Antibody Fv variants against a CENP-V/GFA domain-containing protein

The target was a CENP-V/GFA domain-containing protein, or possibly one domain of it. Its site was a patch of strands with an adjoining helix and loops, where hydrophobic side chains lay among polar and charged ones. Nothing here was measured; every structure and every effect on binding is a computed prediction.

Target sequence: MIKGQCLCGAIQYEYLGEIEQSILCYCQHCKLAQGSVAGWNSPLDQSKFRIVQGIKYLKEYFHTEHKARVFCMECASPIYSYRKDLAGVIRLRLGTVTEGSIPAPTEEFFTEQKPDFLDIKK

Starting Fv: VH: QVQLVQSGAEVKKPGSSVKVSCKASGYTFSRQFIHWVRQAPGQGLEWMGEILPGYGRTDYNQRFKGRVTITADESTSTAYMELSSLRSEDTAVYYCARFGRYPYEALDIWGQGTLVTVSS VL: DIVMTQTPLSLSVTPGQPASISCRSSQSIKSILGQTFLHWYLQKPGQSPQLLIYEVSNRASGVPDRFSGSGSGTDFTLKISRVEAEDVGVYYCMQMFSSPYTFGQGTKLEIK

Modelled complex:
């Protein structure tokens, strides 16, 4: 079972499954939406995902007609995104996971937009 | 075992304040909301507000317009509700309740209630 | 504010007979993830409220199976298949979807 929360802890969720895909997306929308070098997400079966605390702090932003980004309205933590035209799937922001196993990234998208410094050699 | 144990009954004069305590045990106090609900004699239940103790996060029913202050002390696992500028209409039993996590995602554990009587 | 309206406000039942209590919300209390934050509480005489049904239809631990909840959208129902003397008290529905959280007016259940 996977558990997670927003920064302030008001929103808490559970996923009654395992994280099977660990995706890094370097597209501009992901970077702007999360204020980071990439979006880090996993597609999840919506029927196994449950907000267990703090539903009133969830807020949606529709960047496009069909795509919503869902975040905490108090602390701004992004939690998940979904598409209105694709039922049964949400995309969890893996950086909000506090308990459970997350595999190493299994897929990368828009790698031509990946910052060079992420390949720092030791 | 999970418990919420409240402070004892109080008699107050109009215009004063009351602070009711709610001591929690048997679970991780900092990670779950504590709610306050009151019940005037012969009346229904009225939600007053909530706190998430670990982060100090609060939300209040606007009906109380800044008269209610909810706080928490993690070192003692105790939540507090303070109601100021008391009126006779504030005579009620005051309950604390925990928002349950899996498997109960509602107010699953309630304190025994604290009667506050406001009279001259 | 979301108004929760219970009917009836008072109910007198012969032991062994069924009882039904309706609760209607002034707007939807269902999240986009399909969770409906509608709960039922029983307050027995002289006691604190106790959780009976959570999220429309799930019985809390220790609650007998003669209690059932149903509903969708804005209309919800609590049913007791066979009322017993221990079921006496005031029943409240509550929404915990949108602040301020609100209760129905209560339904007092009595034995004839």
């Amino acid at each position: 079972m996977i558990k997670g929360q927003c920064l302030c802890g008001a929103i808490q969720y559970e996923y009654l499954g395992e994280i099977e895909q660990s995706i890094l997306c370097y597209c501009q929308h992901c970077k702007l939406a999360q204020g980071s070098v990439a979006g880090w997400n996993s597609p999840l079966d919506q029927s196994k995902f449950r907000i267990v605390q703090g539903i009133k702090y969830l807020k949606e932003y529709f960047h496009t007609e069909h795509k919503a980004r869902v975040f905490c309205m108090e602390c701004a933590s992004p939690i998940y995104s979904y598409r209105k035209d694709l039922a049964g799937v949400i995309r969890l922001r893996l950086g909000t996971v506090t308990e459970g196993s997350i595999p190493a990234p299994t897929e990368e998208f828009f790698t031509e937009q990946k910052p060079d410094f992420l390949d720092i050699k030791k | 075992q999970v418990q919420l144990v409240q402070s004892g009954a109080e008699v107050k004069k109009p215009g004063s304040s009351v602070k009711v305590s709610c001591k929690a045990s048997g679970y991780t106090f900092s990670r779950q909301f504590i709610h306050w609900v009151r019940q005037a004699p012969g009346q229904g239940l009225e939600w007053m507000g909530e706190i998430l103790p670990g982060y100090g996060r609060t939300d209040y029913n606007q009906r109380f317009k800044g008269r209610v202050t909810i706080t928490a002390d993690e070192s003692t696992s105790t939540a507090y509700m303070e109601l100021s500028s008391l009126r006779s209409e504030d005579t009620a039993v005051y309950y604390c309740a925990r928002f349950g996590r899996y498997p109960y995602e509602a107010l699953d554990i309630w304190g025994q209630g604290t009667l506050v009587t406001v009279s001259s | 504010d979301i108004v929760m309206t219970q009917t009836p406000l008072s109910l007198s039942v012969t032991p062994g007979q069924p009882a039904s209590i309706s609760c209607r919300s002034s707007q939807s209390i269902k999240s986009i993830l399909g969770q409906t934050f509608l709960h039922w509480y029983l307050q027995k005489p002289g006691q604190s409220p106790q959780l009976l049904i959570y999220e429309v239809s799930n019985r809390a631990s220790g609650v007998p199976d003669r209690f059932s909840g149903s509903g969708s959208g804005t209309d919800f129902t609590l049913k007791i298949s066979r009322v017993e003397a221990e079921d006496v008290g005031v029943y409240y529905c509550m929404q915990m979807f949108s602040s301020p959280y609100t209760f129905g007016q209560g339904t007092k259940l009595e034995i004839k």

Numbering runs sequentially along each chain and follows no antibody scheme. Binder residues are marked heavy or light.

In the starting model, heavy Glu50 and Asp59 formed salt bridges with Lys56 on the target helix, while light Ser31 and Phe37 lay against target Ile55. Heavy Arg31 hydrogen-bonded to target Gln5 and Gln12 on the strands, and heavy Glu105 and light Glu55 both paired with target Arg50. Each step was made on the best design so far, the incumbent, and compared with it.

The first step, light Ile32→Glu in CDR-L1, increased predicted affinity and gave a new incumbent. The isoleucine had rested against target Glu60. The glutamate instead hydrogen-bonded through its backbone to target Gln46, and heavy Leu52 picked up a contact with target Ala10. Because the new bond came from the main chain, the gain may have reflected how the loop sat more than the added charge.

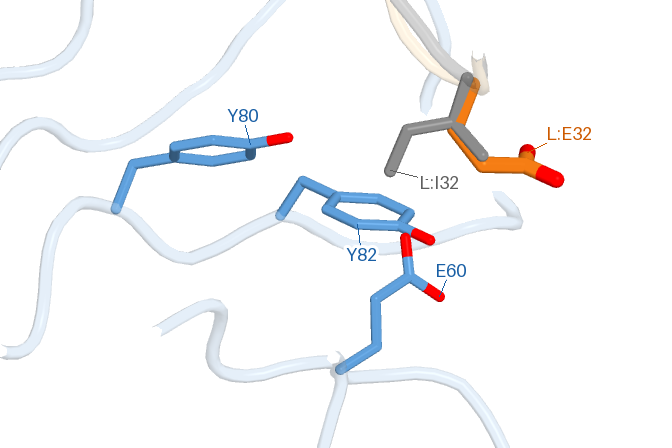
Light Ile32→Glu, with the old side chain in gray, the new one in orange, and target Glu60, Tyr80 and Tyr82 in blue. These views use one predicted model apiece and draw its polar contacts as dashes; only those that persist from model to model count as bonds in the text.

Light Phe97→Asn in CDR-L3 underperformed in silico and was dropped. The ring had lain against target Ile55, whereas asparagine found no lasting partner, and light Leu33 also lost touch with target Gln46. A small polar amide was presumably poor cover for an aliphatic side chain.

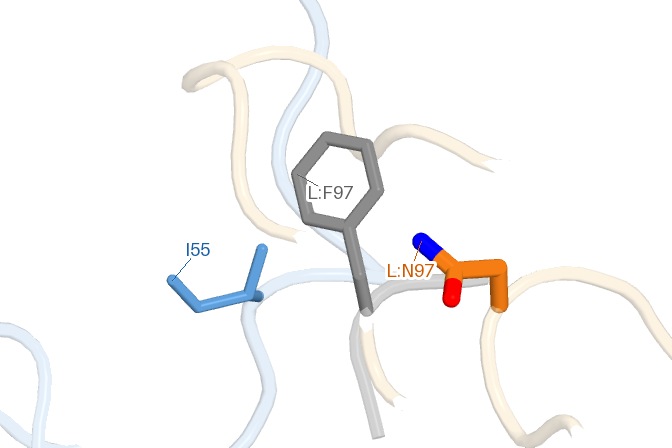
Light Phe97→Asn beside target Ile55.

With heavy Asp59→Tyr/light Glu32→Tyr, predicted binding was far weaker, and the incumbent stood. The aspartate, in CDR-H2, had formed a salt bridge with target Lys56, and the glutamate had supplied the backbone bond to target Gln46. The variant could not be placed reliably on the target. Losing a charge partner for the lysine was a plausible cause, but either new ring might also have been hard to accommodate.

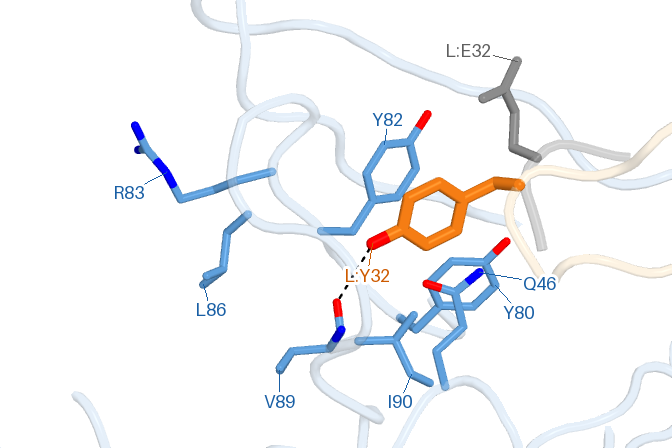
Light Glu32→Tyr among target residues including Gln46, Tyr80, Tyr82 and Ile90.

Heavy Arg31→Phe in CDR-H1 sharply decreased predicted affinity and was rejected. The arginine had hydrogen-bonded to target Gln5 and Gln12, with further bonds from its backbone to target Gln12 and Gln53. No trustworthy arrangement emerged for the variant. A phenyl ring cannot donate hydrogen bonds to glutamine amides, which probably undid this polar network.

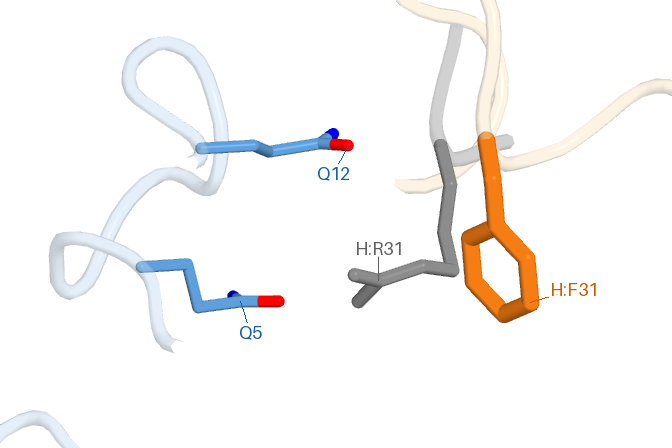
Heavy Arg31→Phe with target Gln5 and Gln12.

Heavy Phe33→Met, in the same loop, underperformed by a wide margin in silico and was discarded. The phenylalanine had fitted against target Ala10, Gln53 and Tyr57, where a loop, a strand and the helix met. With methionine, the modelled complex was too uncertain to read. Hydrophobicity alone seemed insufficient at this junction, which may have needed a flat, rigid ring.

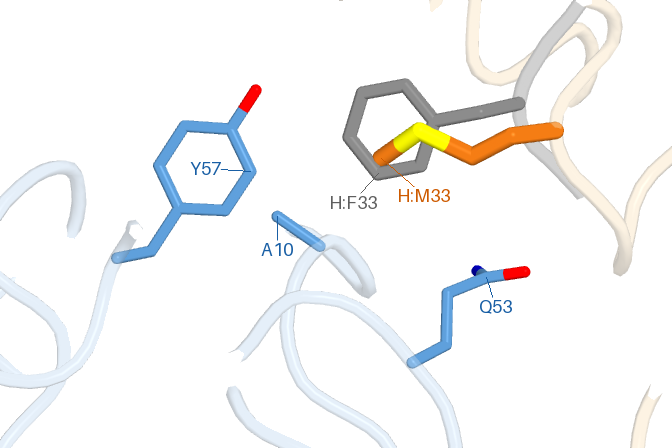
Heavy Phe33→Met with target Ala10, Gln53 and Tyr57.

Light Phe97→Val made predicted binding weaker, so phenylalanine stayed. Where the ring had packed against target Ile55, valine only grazed that residue and target Lys56. Taken with the asparagine result, this suggested that the position needed reach as well as nonpolar character.

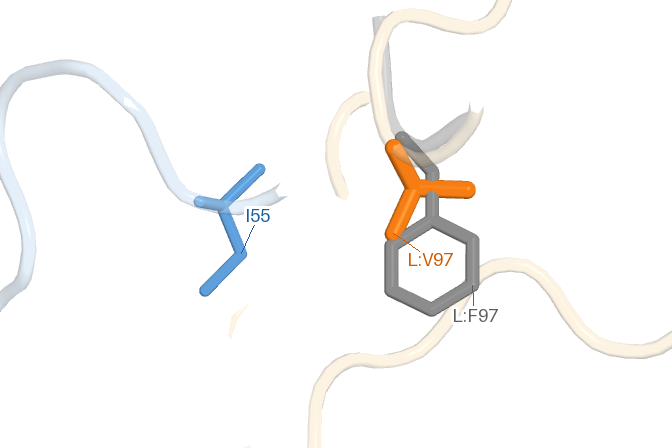
Light Phe97→Val next to target Ile55.

Heavy Arg57→Ile in CDR-H2 outperformed the incumbent in silico and replaced it. The arginine had lain against target Tyr57 and Glu74, forming a salt bridge with the latter. Isoleucine gave up the bridge, kept both packing contacts and added target Cys8; elsewhere, light Glu32 came to rest on target Tyr82. An ion pair can be worth little once desolvation and side-chain ordering are paid for, and compact nonpolar packing may have been the better bargain here.

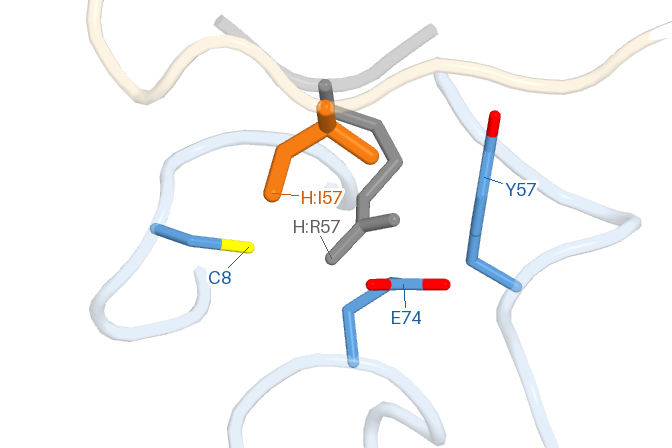
Heavy Arg57→Ile with target Cys8, Tyr57 and Glu74.

Heavy Glu50→Trp/light Ser31→Gln brought a large decrease in predicted affinity, and neither substitution was kept. The glutamate, in CDR-H2, had held target Lys56 by a salt bridge and target Tyr57 by a hydrogen bond, while the serine, in CDR-L1, had sat against target Ile55. The variant had no dependable binding geometry. Tryptophan removed a complementary charge and both substitutions added bulk beside the helix, but their effects could not be separated.

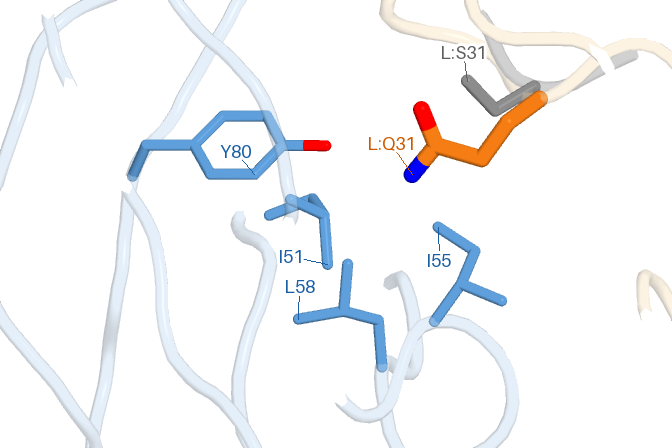
Light Ser31→Gln, with the variant laid onto the earlier design's pose, near target Ile51, Ile55, Leu58 and Tyr80.

Heavy Tyr55→Pro in CDR-H2 left predicted affinity essentially unchanged, and the incumbent was retained. Proline touched target Cys8 as tyrosine had, although heavy Leu52 lost its contact with target Gly9 and light Glu32 lost its own with target Tyr82. Tolerance of so different a residue implied that the aromatic ring contributed little.

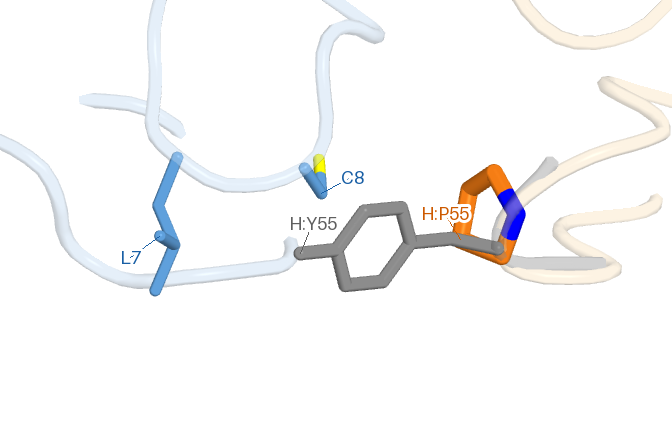
Heavy Tyr55→Pro beside target Leu7 and Cys8.

Heavy Tyr55→Phe ran about level with the incumbent in silico and was not adopted. The contact with target Cys8 persisted, while heavy Arg101 stopped packing against target Gln12. The tyrosine hydroxyl appeared dispensable too.

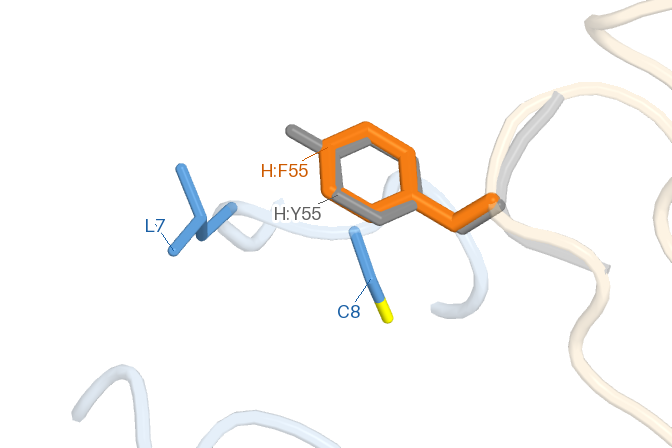
Heavy Tyr55→Phe beside target Leu7 and Cys8.

After light Gln35→Tyr in CDR-L1, predicted binding was much weaker, and glutamine was kept. It had lain along target Arg50 and Ile51 and hydrogen-bonded to the backbone of the latter. The variant settled into no convincing position. Bonding to a strand's main chain demands the right length and angle, which the larger, stiffer tyrosine probably could not reproduce.

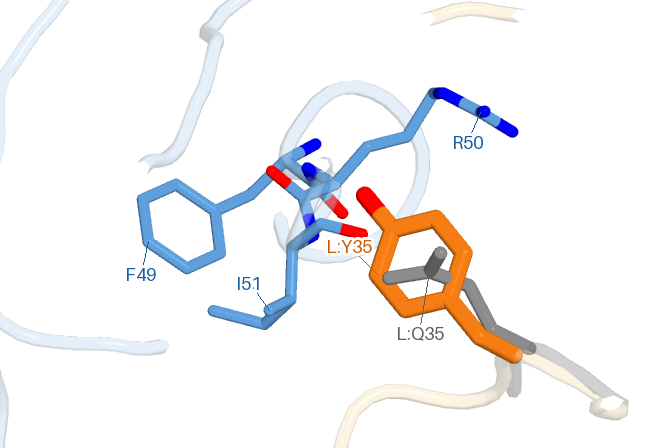
Light Gln35→Tyr, with the variant superposed on the earlier design's pose, near target Phe49, Arg50 and Ile51.

Light Met96→Phe in CDR-L3 decreased predicted affinity and was set aside. Both side chains merely brushed target Ile55, so the direct contacts did not explain the result. Elsewhere, heavy Phe99 gained a contact with target Val52, while packing was lost between heavy Arg101 and target Gln12 and between light Glu32 and target Tyr82. The ring may have shifted the surrounding loops.

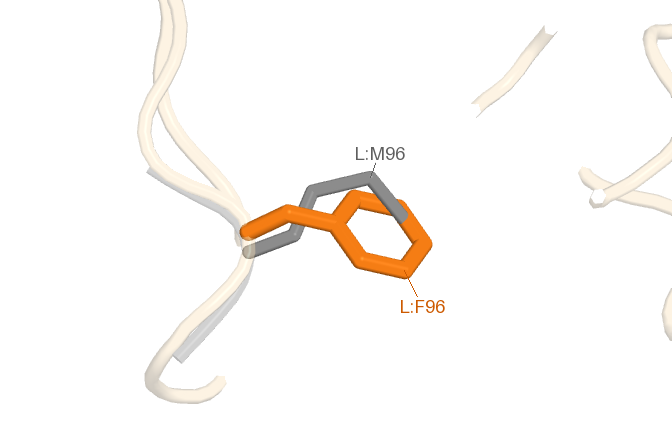
Light Met96→Phe, with no target residue close enough to be drawn.

Heavy Gly100→Asn/light Phe97→Ser underperformed in silico, leaving the incumbent in place. The glycine, in CDR-H3, had only skimmed target Val52, and asparagine made no stable contact, though neighbouring heavy Phe99 now met that valine. Serine scarcely reached target Ile55. This agreed with the other replacements of light Phe97, but a cost from losing the flexible glycine could not be excluded.

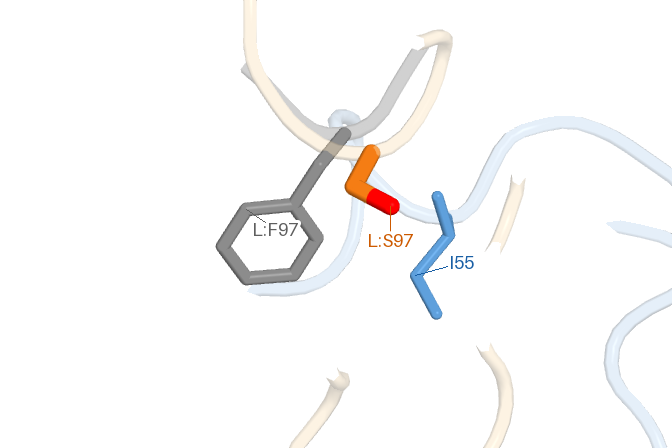
Light Phe97→Ser beside target Ile55.

With heavy Tyr102→Ser/Glu105→Pro, both in CDR-H3, predicted binding was stronger, and the pair entered the incumbent. The tyrosine had lacked a consistent partner, whereas serine hydrogen-bonded to target Glu14. Heavy Glu105 had formed a salt bridge with target Arg50 but had also sat near the like charge of target Glu14. Proline removed both interactions and preserved the packing on target Val52, while light Glu32 lost its contact with target Tyr82. Relief of repulsion and the new hydrogen bond plausibly outweighed the losses, though neither substitution was tested alone.

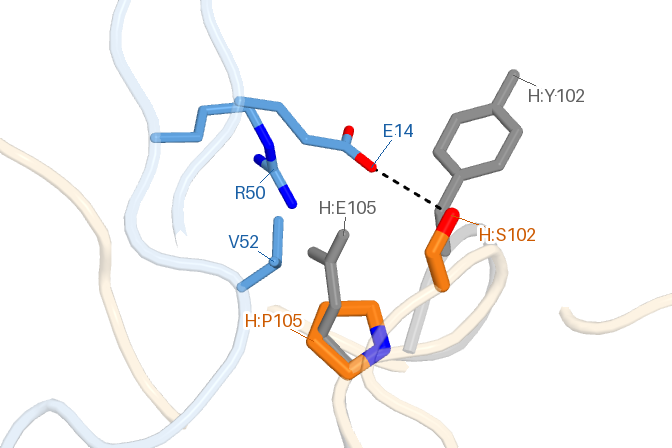
Heavy Tyr102→Ser/Glu105→Pro with target Glu14, Arg50 and Val52.

Light Glu32→Met made no appreciable difference to predicted affinity, so glutamate remained. Methionine kept the backbone bond to target Gln46 and added packing against target Tyr80 and Tyr82, to no evident benefit. This supported the idea that main-chain placement mattered more here than charge.

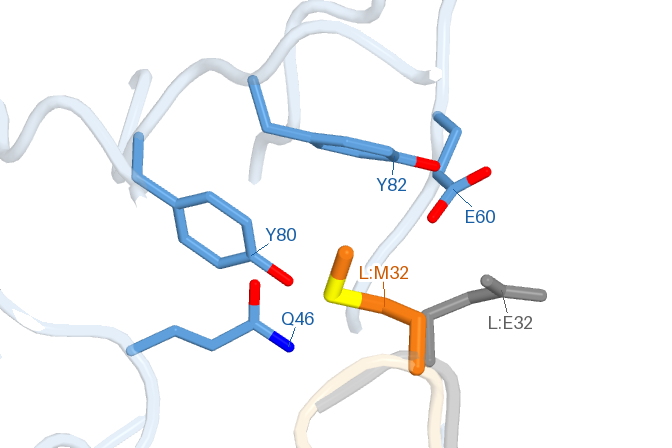
Light Glu32→Met with target Gln46, Glu60, Tyr80 and Tyr82.

Heavy Tyr55→Phe, repeated on the newer incumbent, was again neutral in silico and was not carried forward. Phenylalanine reached target Leu7 as well as Cys8, but extra contact from this position seemed to count for little.

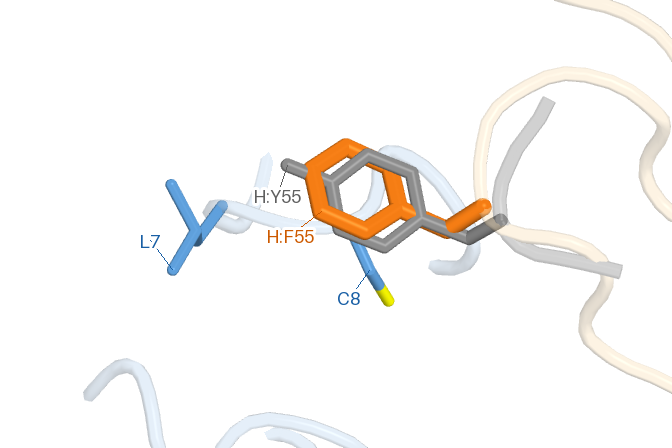
Heavy Tyr55→Phe with target Leu7 and Cys8.

Light Leu33→Ser in CDR-L1 weakened predicted binding, and the incumbent held. Leucine had nestled among target Gln46, Phe49, Ile51 and Tyr80, whereas serine made only glancing contact with the first two. The short polar side chain probably left this largely hydrophobic patch uncovered.

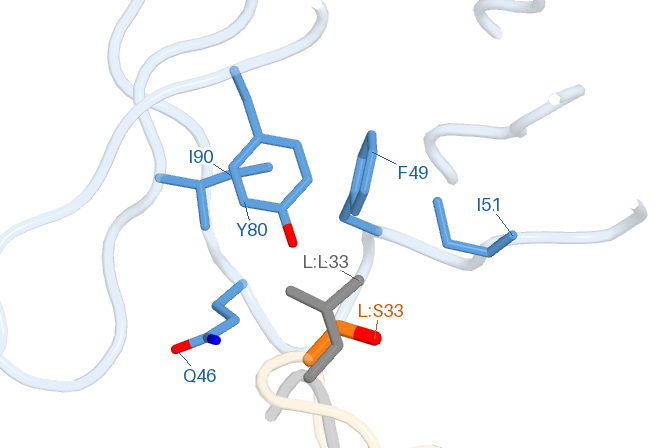
Light Leu33→Ser with target Gln46, Phe49, Ile51, Tyr80 and Ile90.

The best design overall therefore carried light Ile32→Glu and heavy Arg57→Ile/Tyr102→Ser/Glu105→Pro. It far outperformed the starting Fv in silico, although its interface was predicted with only moderate confidence.

Final Fv: VH: QVQLVQSGAEVKKPGSSVKVSCKASGYTFSRQFIHWVRQAPGQGLEWMGEILPGYGITDYNQRFKGRVTITADESTSTAYMELSSLRSEDTAVYYCARFGRSPYPALDIWGQGTLVTVSS VL: DIVMTQTPLSLSVTPGQPASISCRSSQSIKSELGQTFLHWYLQKPGQSPQLLIYEVSNRASGVPDRFSGSGSGTDFTLKISRVEAEDVGVYYCMQMFSSPYTFGQGTKLEIK

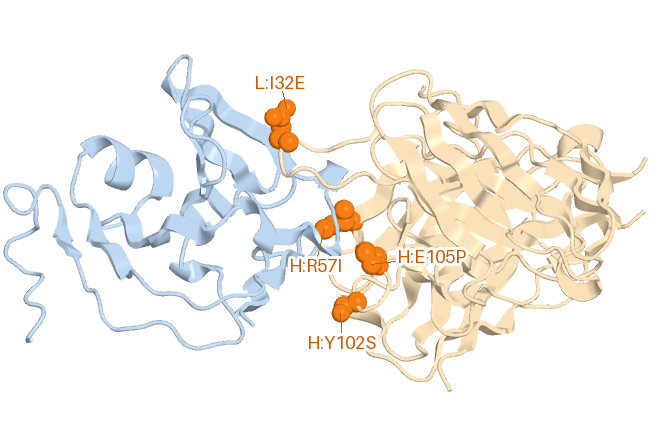
The whole final complex, with the target in pale blue, the binder in pale orange and the side chains that differ from the start as orange spheres.

On the heavy chain, the predictions favored a hydrogen-bond donor, Arg31, facing target Gln5 and Gln12, and an aromatic ring, Phe33, against target Ala10, Gln53 and Tyr57. They were also consistent with keeping acidic heavy Glu50 and Asp59 around target Lys56, though each was changed only as part of a pair. Nonpolar isoleucine was preferred to arginine at heavy 57. Heavy Ser102 and Pro105 were favored together, offering target Glu14 a hydroxyl in place of a nearby acid while still covering target Val52.

On the light chain, the predictions favored hydrophobic Leu33 in the patch around target Phe49, Ile51 and Tyr80, the amide of light Gln35 against the backbone of target Ile51, and a ring at light 97 large enough to reach target Ile55. Light 32 did equally well with glutamate or methionine, both bonding through the backbone to target Gln46, and heavy 55 accepted tyrosine, phenylalanine or proline. The changes to avoid, by these predictions, were shrinking light Leu33 or Phe97, giving up the ring of heavy Phe33, and putting aromatic side chains in place of heavy Arg31, light Gln35, light Met96 or, less certainly, the acids around target Lys56.